The target was a transcription regulator PadR C-terminal domain-containing protein, possibly a single domain of it.

Target sequence: MLLRLRAAAVVGTDGLEADLRRHRELHARQLAEYREIERRDFPPGKDGPEDRLRHLVLRAGIDLETFWTQWLDHALSEFARLPDTARE

Starting antibody Fv, numbered sequentially along each chain: VH: EVQLQQSGAELVKPGASVKLSCTASGFEFTDYDIHWVKQRPEQGLEWIGRIRPGNGDTRYDPKFQGKATITADTSSNSAYLQVSSLTSEDTAVYYCARGIIFINNLNYWGQGTSVTVSS VL: DIQMTQTTSSLSASLGDRVTISCRASQDIRLNVNWYQQKPDGTVKLLIYYSYMLRSGVPSRFSGSGSGTDYSLTISNLEQEDVATYFCQQDFSYPLTFGGGTKLEIK

This is the structural model for those sequences.
Amino acid sequence: MLLRLRAAAVVGTDGLEADLRRHRELHARQLAEYREIERRDFPPGKDGPEDRLRHLVLRAGIDLETFWTQWLDHALSEFARLPDTARE
Amino acid sequence: EVQLQQSGAELVKPGASVKLSCTASGFEFTDYDIHWVKQRPEQGLEWIGRIRPGNGDTRYDPKFQGKATITADTSSNSAYLQVSSLTSEDTAVYYCARGIIFINNLNYWGQGTSVTVSS
Amino acid sequence: DIQMTQTTSSLSASLGDRVTISCRASQDIRLNVNWYQQKPDGTVKLLIYYSYMLRSGVPSRFSGSGSGTDYSLTISNLEQEDVATYFCQQDFSYPLTFGGGTKLEIK
């Protein structure tokens, strides 16, 4: 994905927007699933040592998917600002 | 660029209905949810609900069930808010806003539409 | 419904100041809070999402923090363009709910 974005300035952007949208949707779905797991499996008050360690791992996933979802949305907004000739 | 262009101000009588529009540009309309938010004078923001234009799915705050109806038209990239049985409590600025599907932060907002309910 | 409370409805500060705006949720919302800026002309922009993540294009003098029920937005080095009303909003569960807003003015 990132390598293809760098190459787009040289070889064109064919199919790139569709790939960016697909990746954003995959990450957004994964983020929603992780947030549901957090709500279900780590309710307030469930904070024993083992629970805290498992929750920490889940939070790393949530942070990662939050970053990618928002970064890809930003990238799509930047793609929409390109001249039409750069997007063919 | 991402834009949400809302329809113009409305002056309406109590008991009537109003239908507000929100036209999207600069993004794939069916990739996002469109949310509606109410702001009464000197008050905070109230979430009314949202629509997922790609499949027509809607979700509402229970306070607005039966009062507000959200629709979308993918051929015109537009979402609509209809508010029925208008009273003075419906005098407000109404915003549309865009969220990524499954994500409920509202990352682009329209300019707002002022609705005044006056007898 | 999750209630979001901003107890400070208005703030006055000087250019260059550091200001902090507080927001409290009626329950633990696990960092699921967003911050919006509403300019006097009614323009609304997302500043911060997921408690601390800065939206692309938002100046780095804005930051967010907090956990559990207590969250805050901090503006360092206050500028004239920061005159606005600031809202917190939870996206932990439906219905989405907003704080009452904190109006920031330059004295």

All structures and effects on binding described here were computed, and none was measured.

The first step changed VL aspartate 91 to arginine, in CDR-L3, and was inferior by the score. The model could not place either the starting design or this charge-reversed variant reliably on the target, so no contact explained the difference.

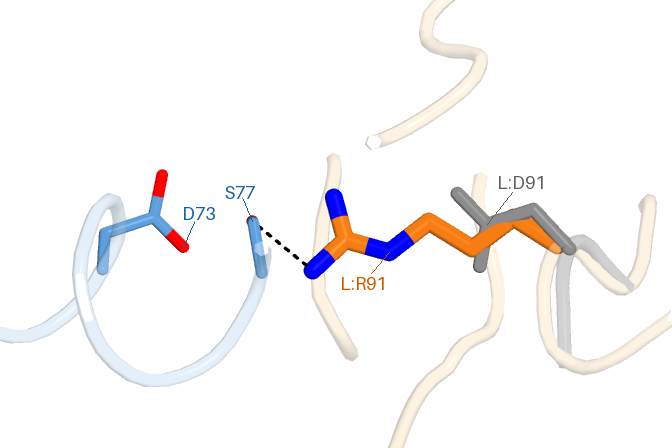
VL aspartate 91 to arginine near target Asp73 and Ser77, with the parent overlaid on the variant's pose; old side chains are gray, new ones orange and target residues blue. The close-ups each come from a single predicted structure, whose polar contacts are dashed; the text counts only contacts that most of the models share.

The second step combined VH aspartate 31 to tryptophan with VL arginine 30 to histidine, tyrosine 52 to asparagine and phenylalanine 92 to glutamine. Predicted affinity fell. The binding mode remained uncertain, and the four edits could not be judged separately.

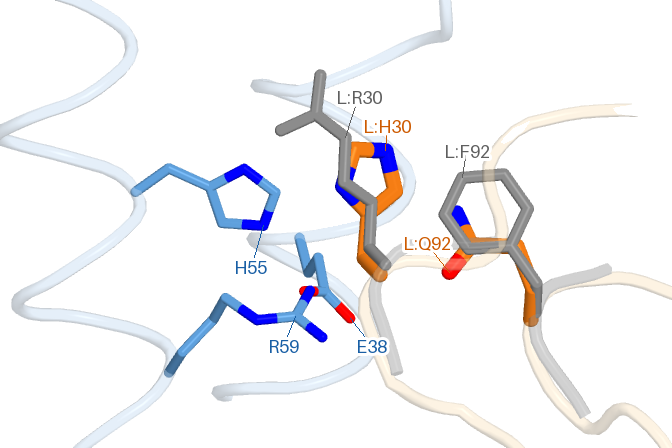
VL arginine 30 to histidine and phenylalanine 92 to glutamine, overlaid near target Glu38, His55 and Arg59.

VH aspartate 31 to glycine, alone in CDR-H1, was computed to be unfavorable. It removed a negative charge and loosened the backbone, but neither version docked convincingly enough to show which mattered.

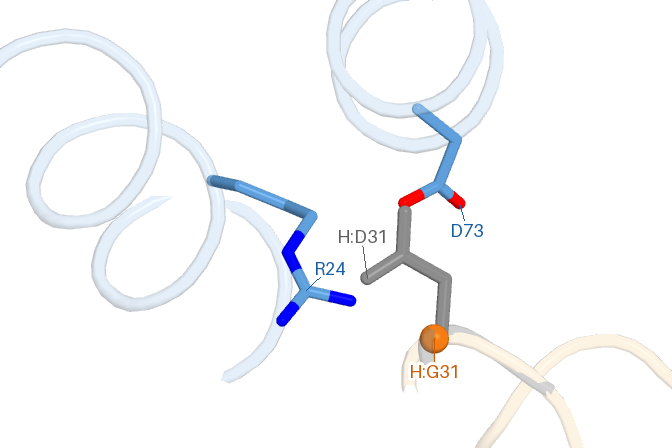
VH aspartate 31 to glycine, overlaid near target Arg24 and Asp73.

With VL tyrosine 50 to threonine, in CDR-L2, the design was less likely to bind, by the model. An aromatic ring was lost, though there were still no dependable contacts to interpret.

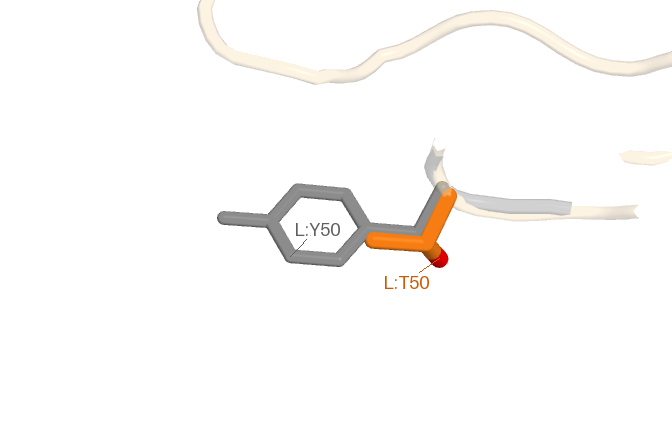
VL tyrosine 50 to threonine, overlaid, with no target residue close enough to draw.

VL leucine 31 to valine also lowered predicted affinity. The shorter CDR-L1 side chain left the antibody's placement unresolved.

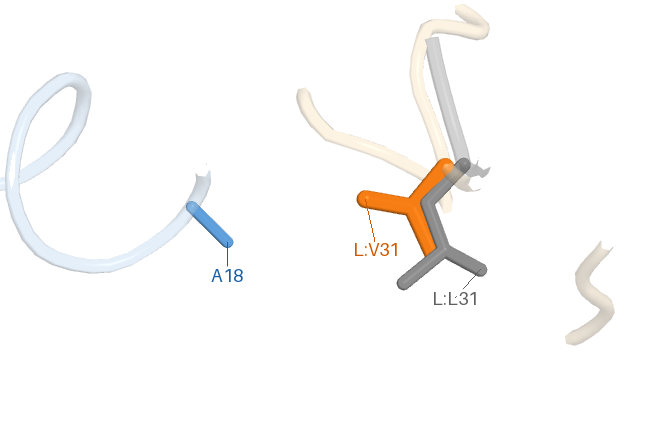
VL leucine 31 to valine, overlaid near target Ala18.

The next step joined VH phenylalanine 102 to proline, asparagine 105 to valine and asparagine 107 to glutamate, all in CDR-H3, with VL leucine 31 to asparagine. The set was inferior by the score. No credible complex emerged, and the starting design remained the parent sequence.

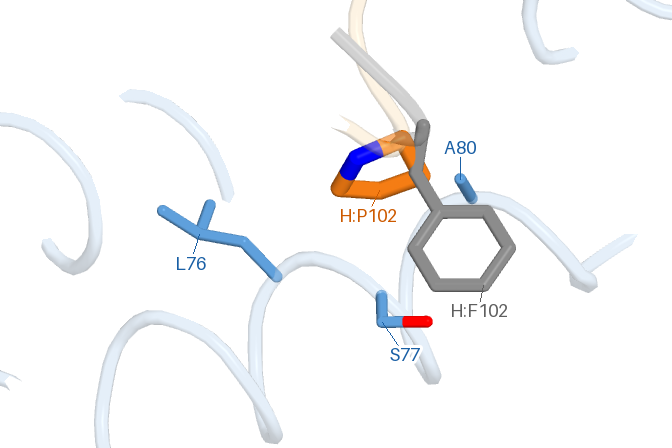
VH phenylalanine 102 to proline, overlaid near target Leu76, Ser77 and Ala80.

VH tyrosine 32 to isoleucine raised predicted affinity and became part of the parent sequence. The antibody now settled into a defined pose, yet Ile32 itself made no lasting contact with the target. The benefit was presumably indirect: a smaller, branched side chain may have reshaped CDR-H1 or made room for neighboring residues to engage.

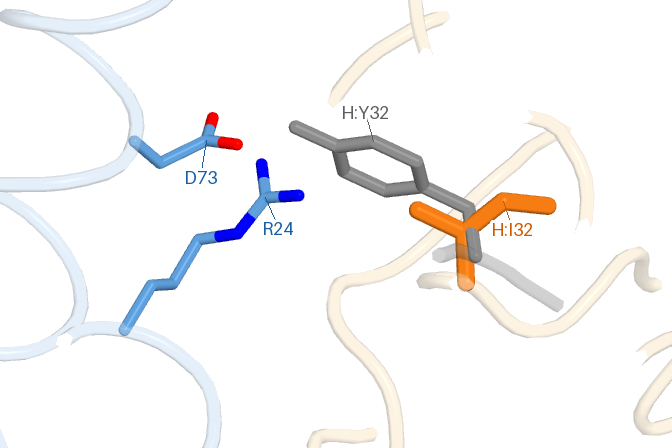
VH tyrosine 32 to isoleucine, with target Arg24 and Asp73.

VL arginine 30 to tyrosine was computed to be strongly unfavorable. In the parent sequence, this CDR-L1 arginine lay against target Glu38 and His55 and hydrogen-bonded to the backbone of Phe42 and Pro43 in a target loop, despite the nearby positive charge of target Arg59. With tyrosine the pose became unreliable, suggesting that the interface at this stage depended on the arginine's hold.

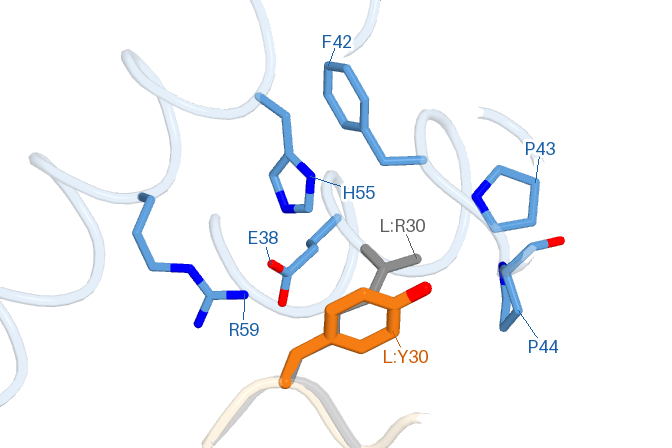
VL arginine 30 to tyrosine, overlaid on the parent's pose with target Glu38, Phe42, Pro43, Pro44, His55 and Arg59.

VL leucine 96 to valine left predicted affinity essentially unchanged and was not kept. Neither residue at this CDR-L3 position touched the target consistently. Elsewhere, VH Ile103 lost its contact with target Ala28 at no evident cost.

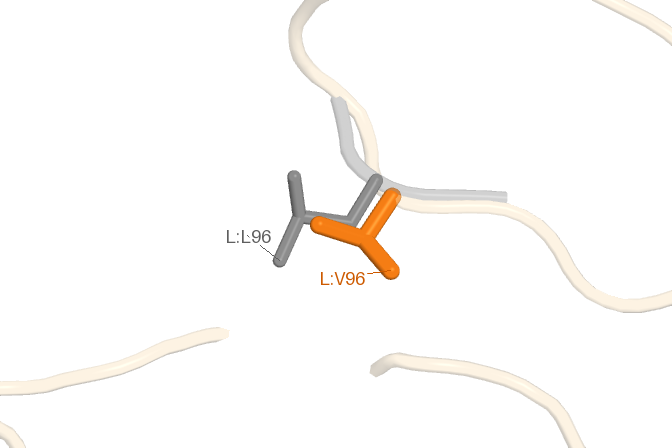
VL leucine 96 to valine, with no target residue close enough to draw.

After VH aspartate 31 to asparagine, predicted affinity fell sharply. Asp31 had formed salt bridges with target Arg21 and Arg24, and without it the model no longer found a trustworthy pose. Asparagine has nearly the same size and shape, so the negative charge was probably what mattered.

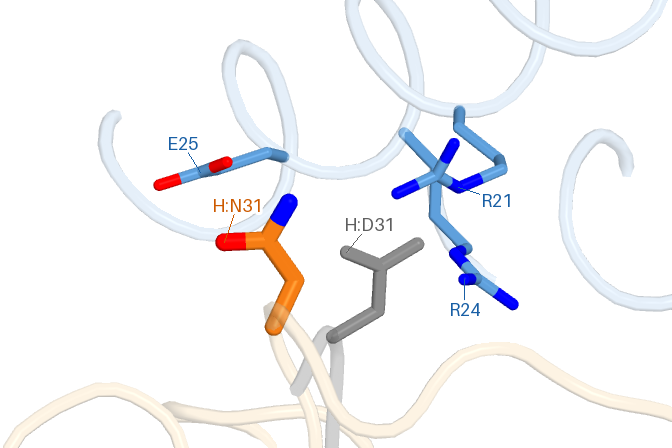
VH aspartate 31 to asparagine, overlaid on the parent's pose with target Arg21, Arg24 and Glu25.

VH aspartate 31 to arginine made the design far less likely to bind, by the model. The same salt bridges were forfeited, and the pose again became uncertain. A positive side chain would be expected to repel the two target arginines, even with target Glu25 nearby.

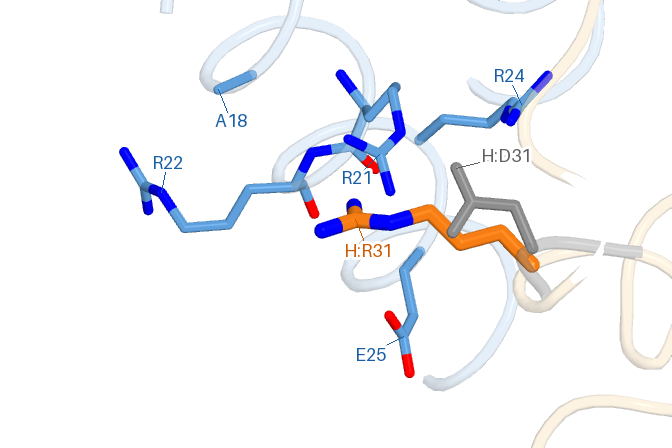
VH aspartate 31 to arginine, overlaid on the parent's pose with target Arg21, Arg22, Arg24 and Glu25.

VH asparagine 107 to tryptophan was markedly inferior by the score. Asn107, in CDR-H3, had donated a hydrogen bond to target Asp73, whereas the variant had no dependable placement. The bulky indole probably could not fit where the small amide had reached the carboxylate.

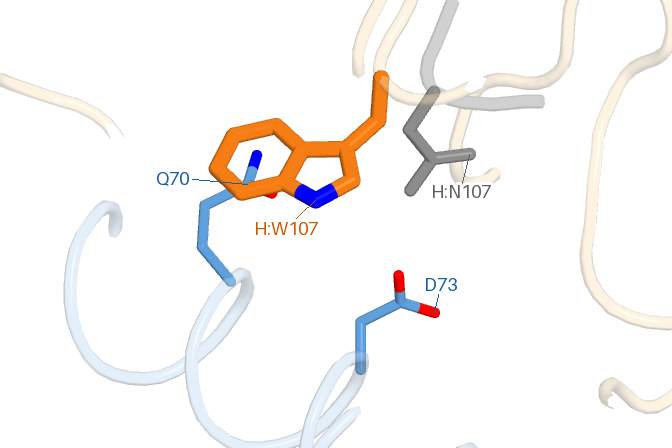
VH asparagine 107 to tryptophan, with target Gln70 and Asp73.

VL arginine 30 to valine brought a large fall in predicted affinity. The defined pose was lost, as it had been with tyrosine. Valine has no side-chain hydrogen-bond donor for the backbone of target Phe42 and Pro43, and was probably too short to reach target Glu38 and His55.

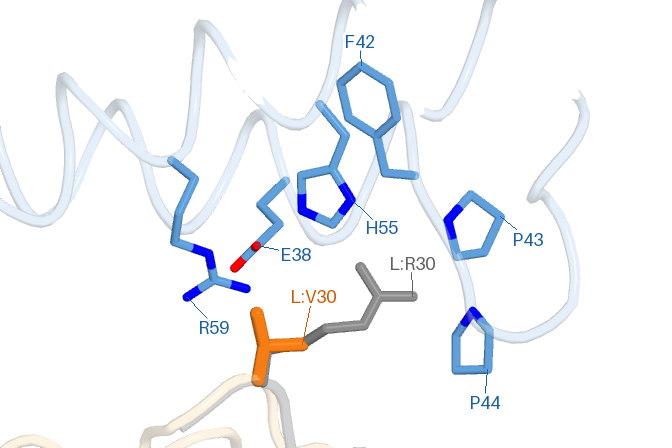
VL arginine 30 to valine, overlaid on the parent's pose with target Glu38, Phe42, Pro43 and His55.

VH isoleucine 101 to lysine and phenylalanine 102 to histidine came together with VL arginine 30 to leucine and serine 56 to glutamine. The combination was computed to be highly unfavorable. Previously, VH Ile101 had grazed target Ala28, VH Phe102 had covered Ala28, Arg29 and Ala32, and VL Ser56 had met His74. The variant could not be placed reliably. Removing VL Arg30 may have been enough, although more polar residues also seemed a poor match for the target's two alanines.

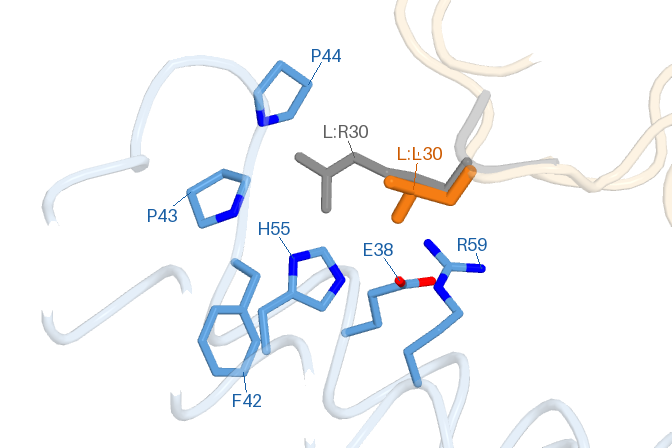
VL arginine 30 to leucine, overlaid on the parent's pose with target Glu38, Phe42, Pro43 and His55.

The following step made four VL edits: arginine 30 to tyrosine, tyrosine 52 to arginine, serine 56 to phenylalanine and phenylalanine 92 to tryptophan. The result was superior by the score and became the parent sequence. VL Phe56, in CDR-L2, reached target Trp71 as well as the His74 that serine had touched. VL Trp92 kept its backbone hydrogen bond and side-chain contact with target Arg39 and extended to Glu38.

VL Tyr30 retained the contacts with target Glu38 and His55 and the hydrogen bond to Phe42, but not the one to Pro43. VL Arg52 made no persistent contact, where tyrosine had brushed target Asp63, and VL Leu31 newly met target Arg59. The larger aromatic surfaces at VL 56 and 92 plausibly supported a Tyr30 that had been unfavorable alone, but no single edit could be credited.

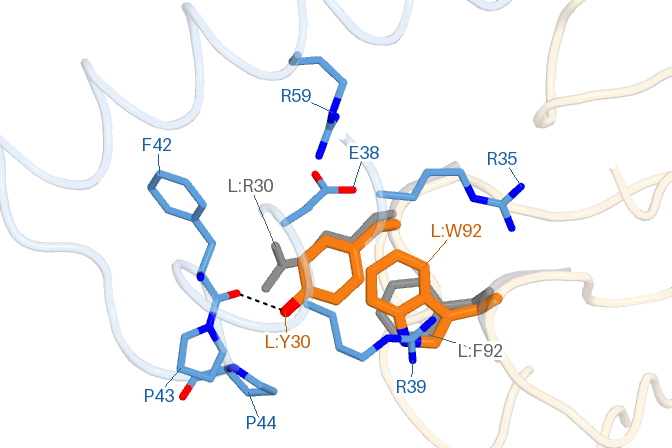
VL arginine 30 to tyrosine and phenylalanine 92 to tryptophan, with target Arg35, Glu38, Arg39, Phe42 and Arg59.

Reverting VL tyrosine 30 to arginine was computed to be about neutral, and tyrosine stayed. Arginine restored the hydrogen bond to target Pro43, and VL Asp28 gained a contact with target Pro44. Either residue therefore served in this background, which suggested that the preceding gain came from among the edits at VL 52, 56 and 92.

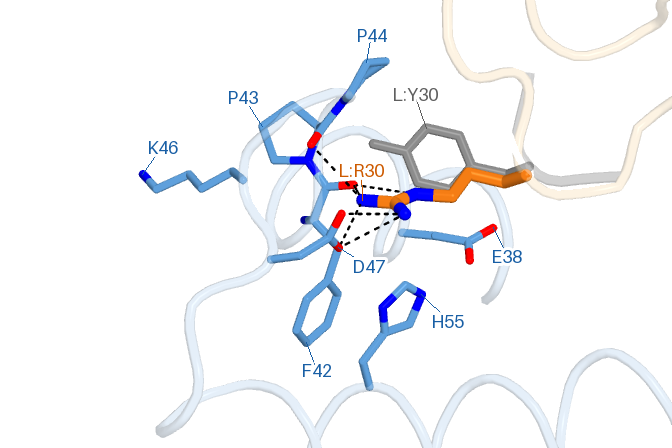
VL tyrosine 30 to arginine, with target Glu38, Phe42, Pro43, Pro44 and His55.

VL tyrosine 49 to leucine, in the framework beside CDR-L2, made the design more likely to bind, by the model, and entered the parent sequence. Tyrosine had rested on target Thr66 and Gln70, while leucine touched only Gln70. However, VL Met53 gained contacts with target Phe67 and Gln70, and VL Phe56 also reached Gln70. The smaller residue may have let CDR-L2 sit closer to this helix. That apparently outweighed the loss of VH Phe102's contact with target Ala32, VL Leu31's with Arg59 and VL Tyr50's hydrogen bond to Asp63.

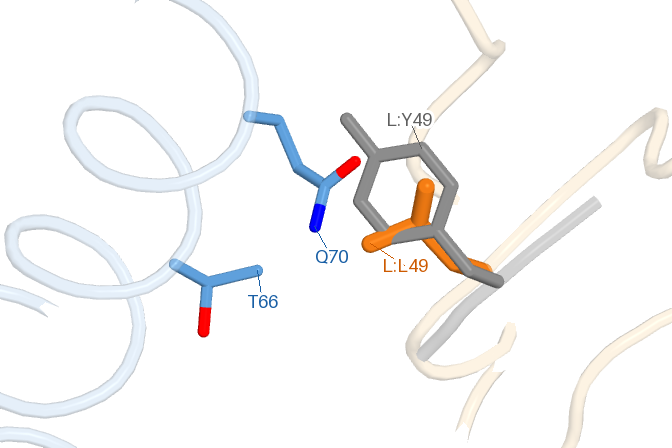
VL tyrosine 49 to leucine, with target Thr66 and Gln70.

VH isoleucine 100 to leucine and isoleucine 103 to proline were then combined with VL leucine 49 to tyrosine and phenylalanine 56 to asparagine. Predicted affinity fell steeply. VH Ile100 had nestled among target Arg24, Thr69 and Asp73, and VH Ile103 against Ala28 and Leu31. VL Leu49 had met target Gln70, and VL Phe56 had spanned Gln70, Trp71 and His74. The variant lacked a reliable pose. Proline may have distorted CDR-H3 and asparagine gave up an aromatic surface, but their effects could not be separated from those of the other edits.

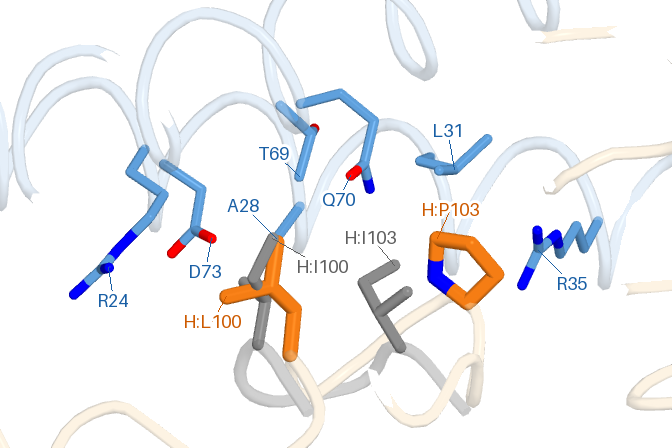
VH isoleucine 100 to leucine and isoleucine 103 to proline, overlaid on the parent's pose with target Arg24, Ala28, Leu31, Thr69 and Asp73.

The best design overall carried VH Ile32 and VL Tyr30, Leu49, Arg52, Phe56 and Trp92. It was far superior to the start by the score, although its modelled interface was only moderately confident.

Final design: VH: EVQLQQSGAELVKPGASVKLSCTASGFEFTDIDIHWVKQRPEQGLEWIGRIRPGNGDTRYDPKFQGKATITADTSSNSAYLQVSSLTSEDTAVYYCARGIIFINNLNYWGQGTSVTVSS VL: DIQMTQTTSSLSASLGDRVTISCRASQDIYLNVNWYQQKPDGTVKLLILYSRMLRFGVPSRFSGSGSGTDYSLTISNLEQEDVATYFCQQDWSYPLTFGGGTKLEIK

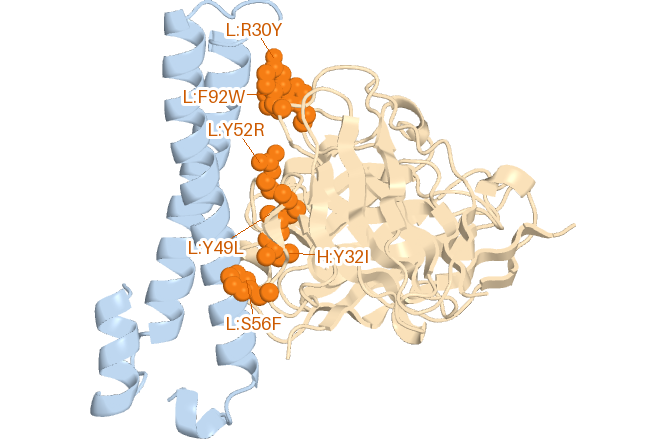
The final complex, with the target pale blue, the binder pale orange and side chains that differ from the start as orange spheres.

On VH, the predictions favored an acidic residue at 31 facing target Arg21 and Arg24, a small hydrogen-bond donor at 107 for target Asp73, and isoleucine over tyrosine at 32. The best model also set hydrophobic side chains at VH 100, 102 and 103 against the target's helices, although these were edited only in groups. Its salt bridge from VH Arg98 to target Asp73 and hydrogen bond from VL Asn32 to target Arg35 went untested.

On VL, they favored a long hydrogen-bond donor at 30 for the target's Phe42 loop, with tyrosine serving only alongside the accompanying VL edits. Leucine was preferred at 49, where it joined Met53 around target Gln70. Large aromatics at VL 56, facing target Trp71 and His74, and at VL 92, facing target Glu38 and Arg39, were supported only in combination. The clearest things to avoid, by the model, were a neutral or positive residue at VH 31, a bulky ring at VH 107 and a short aliphatic side chain at VL 30.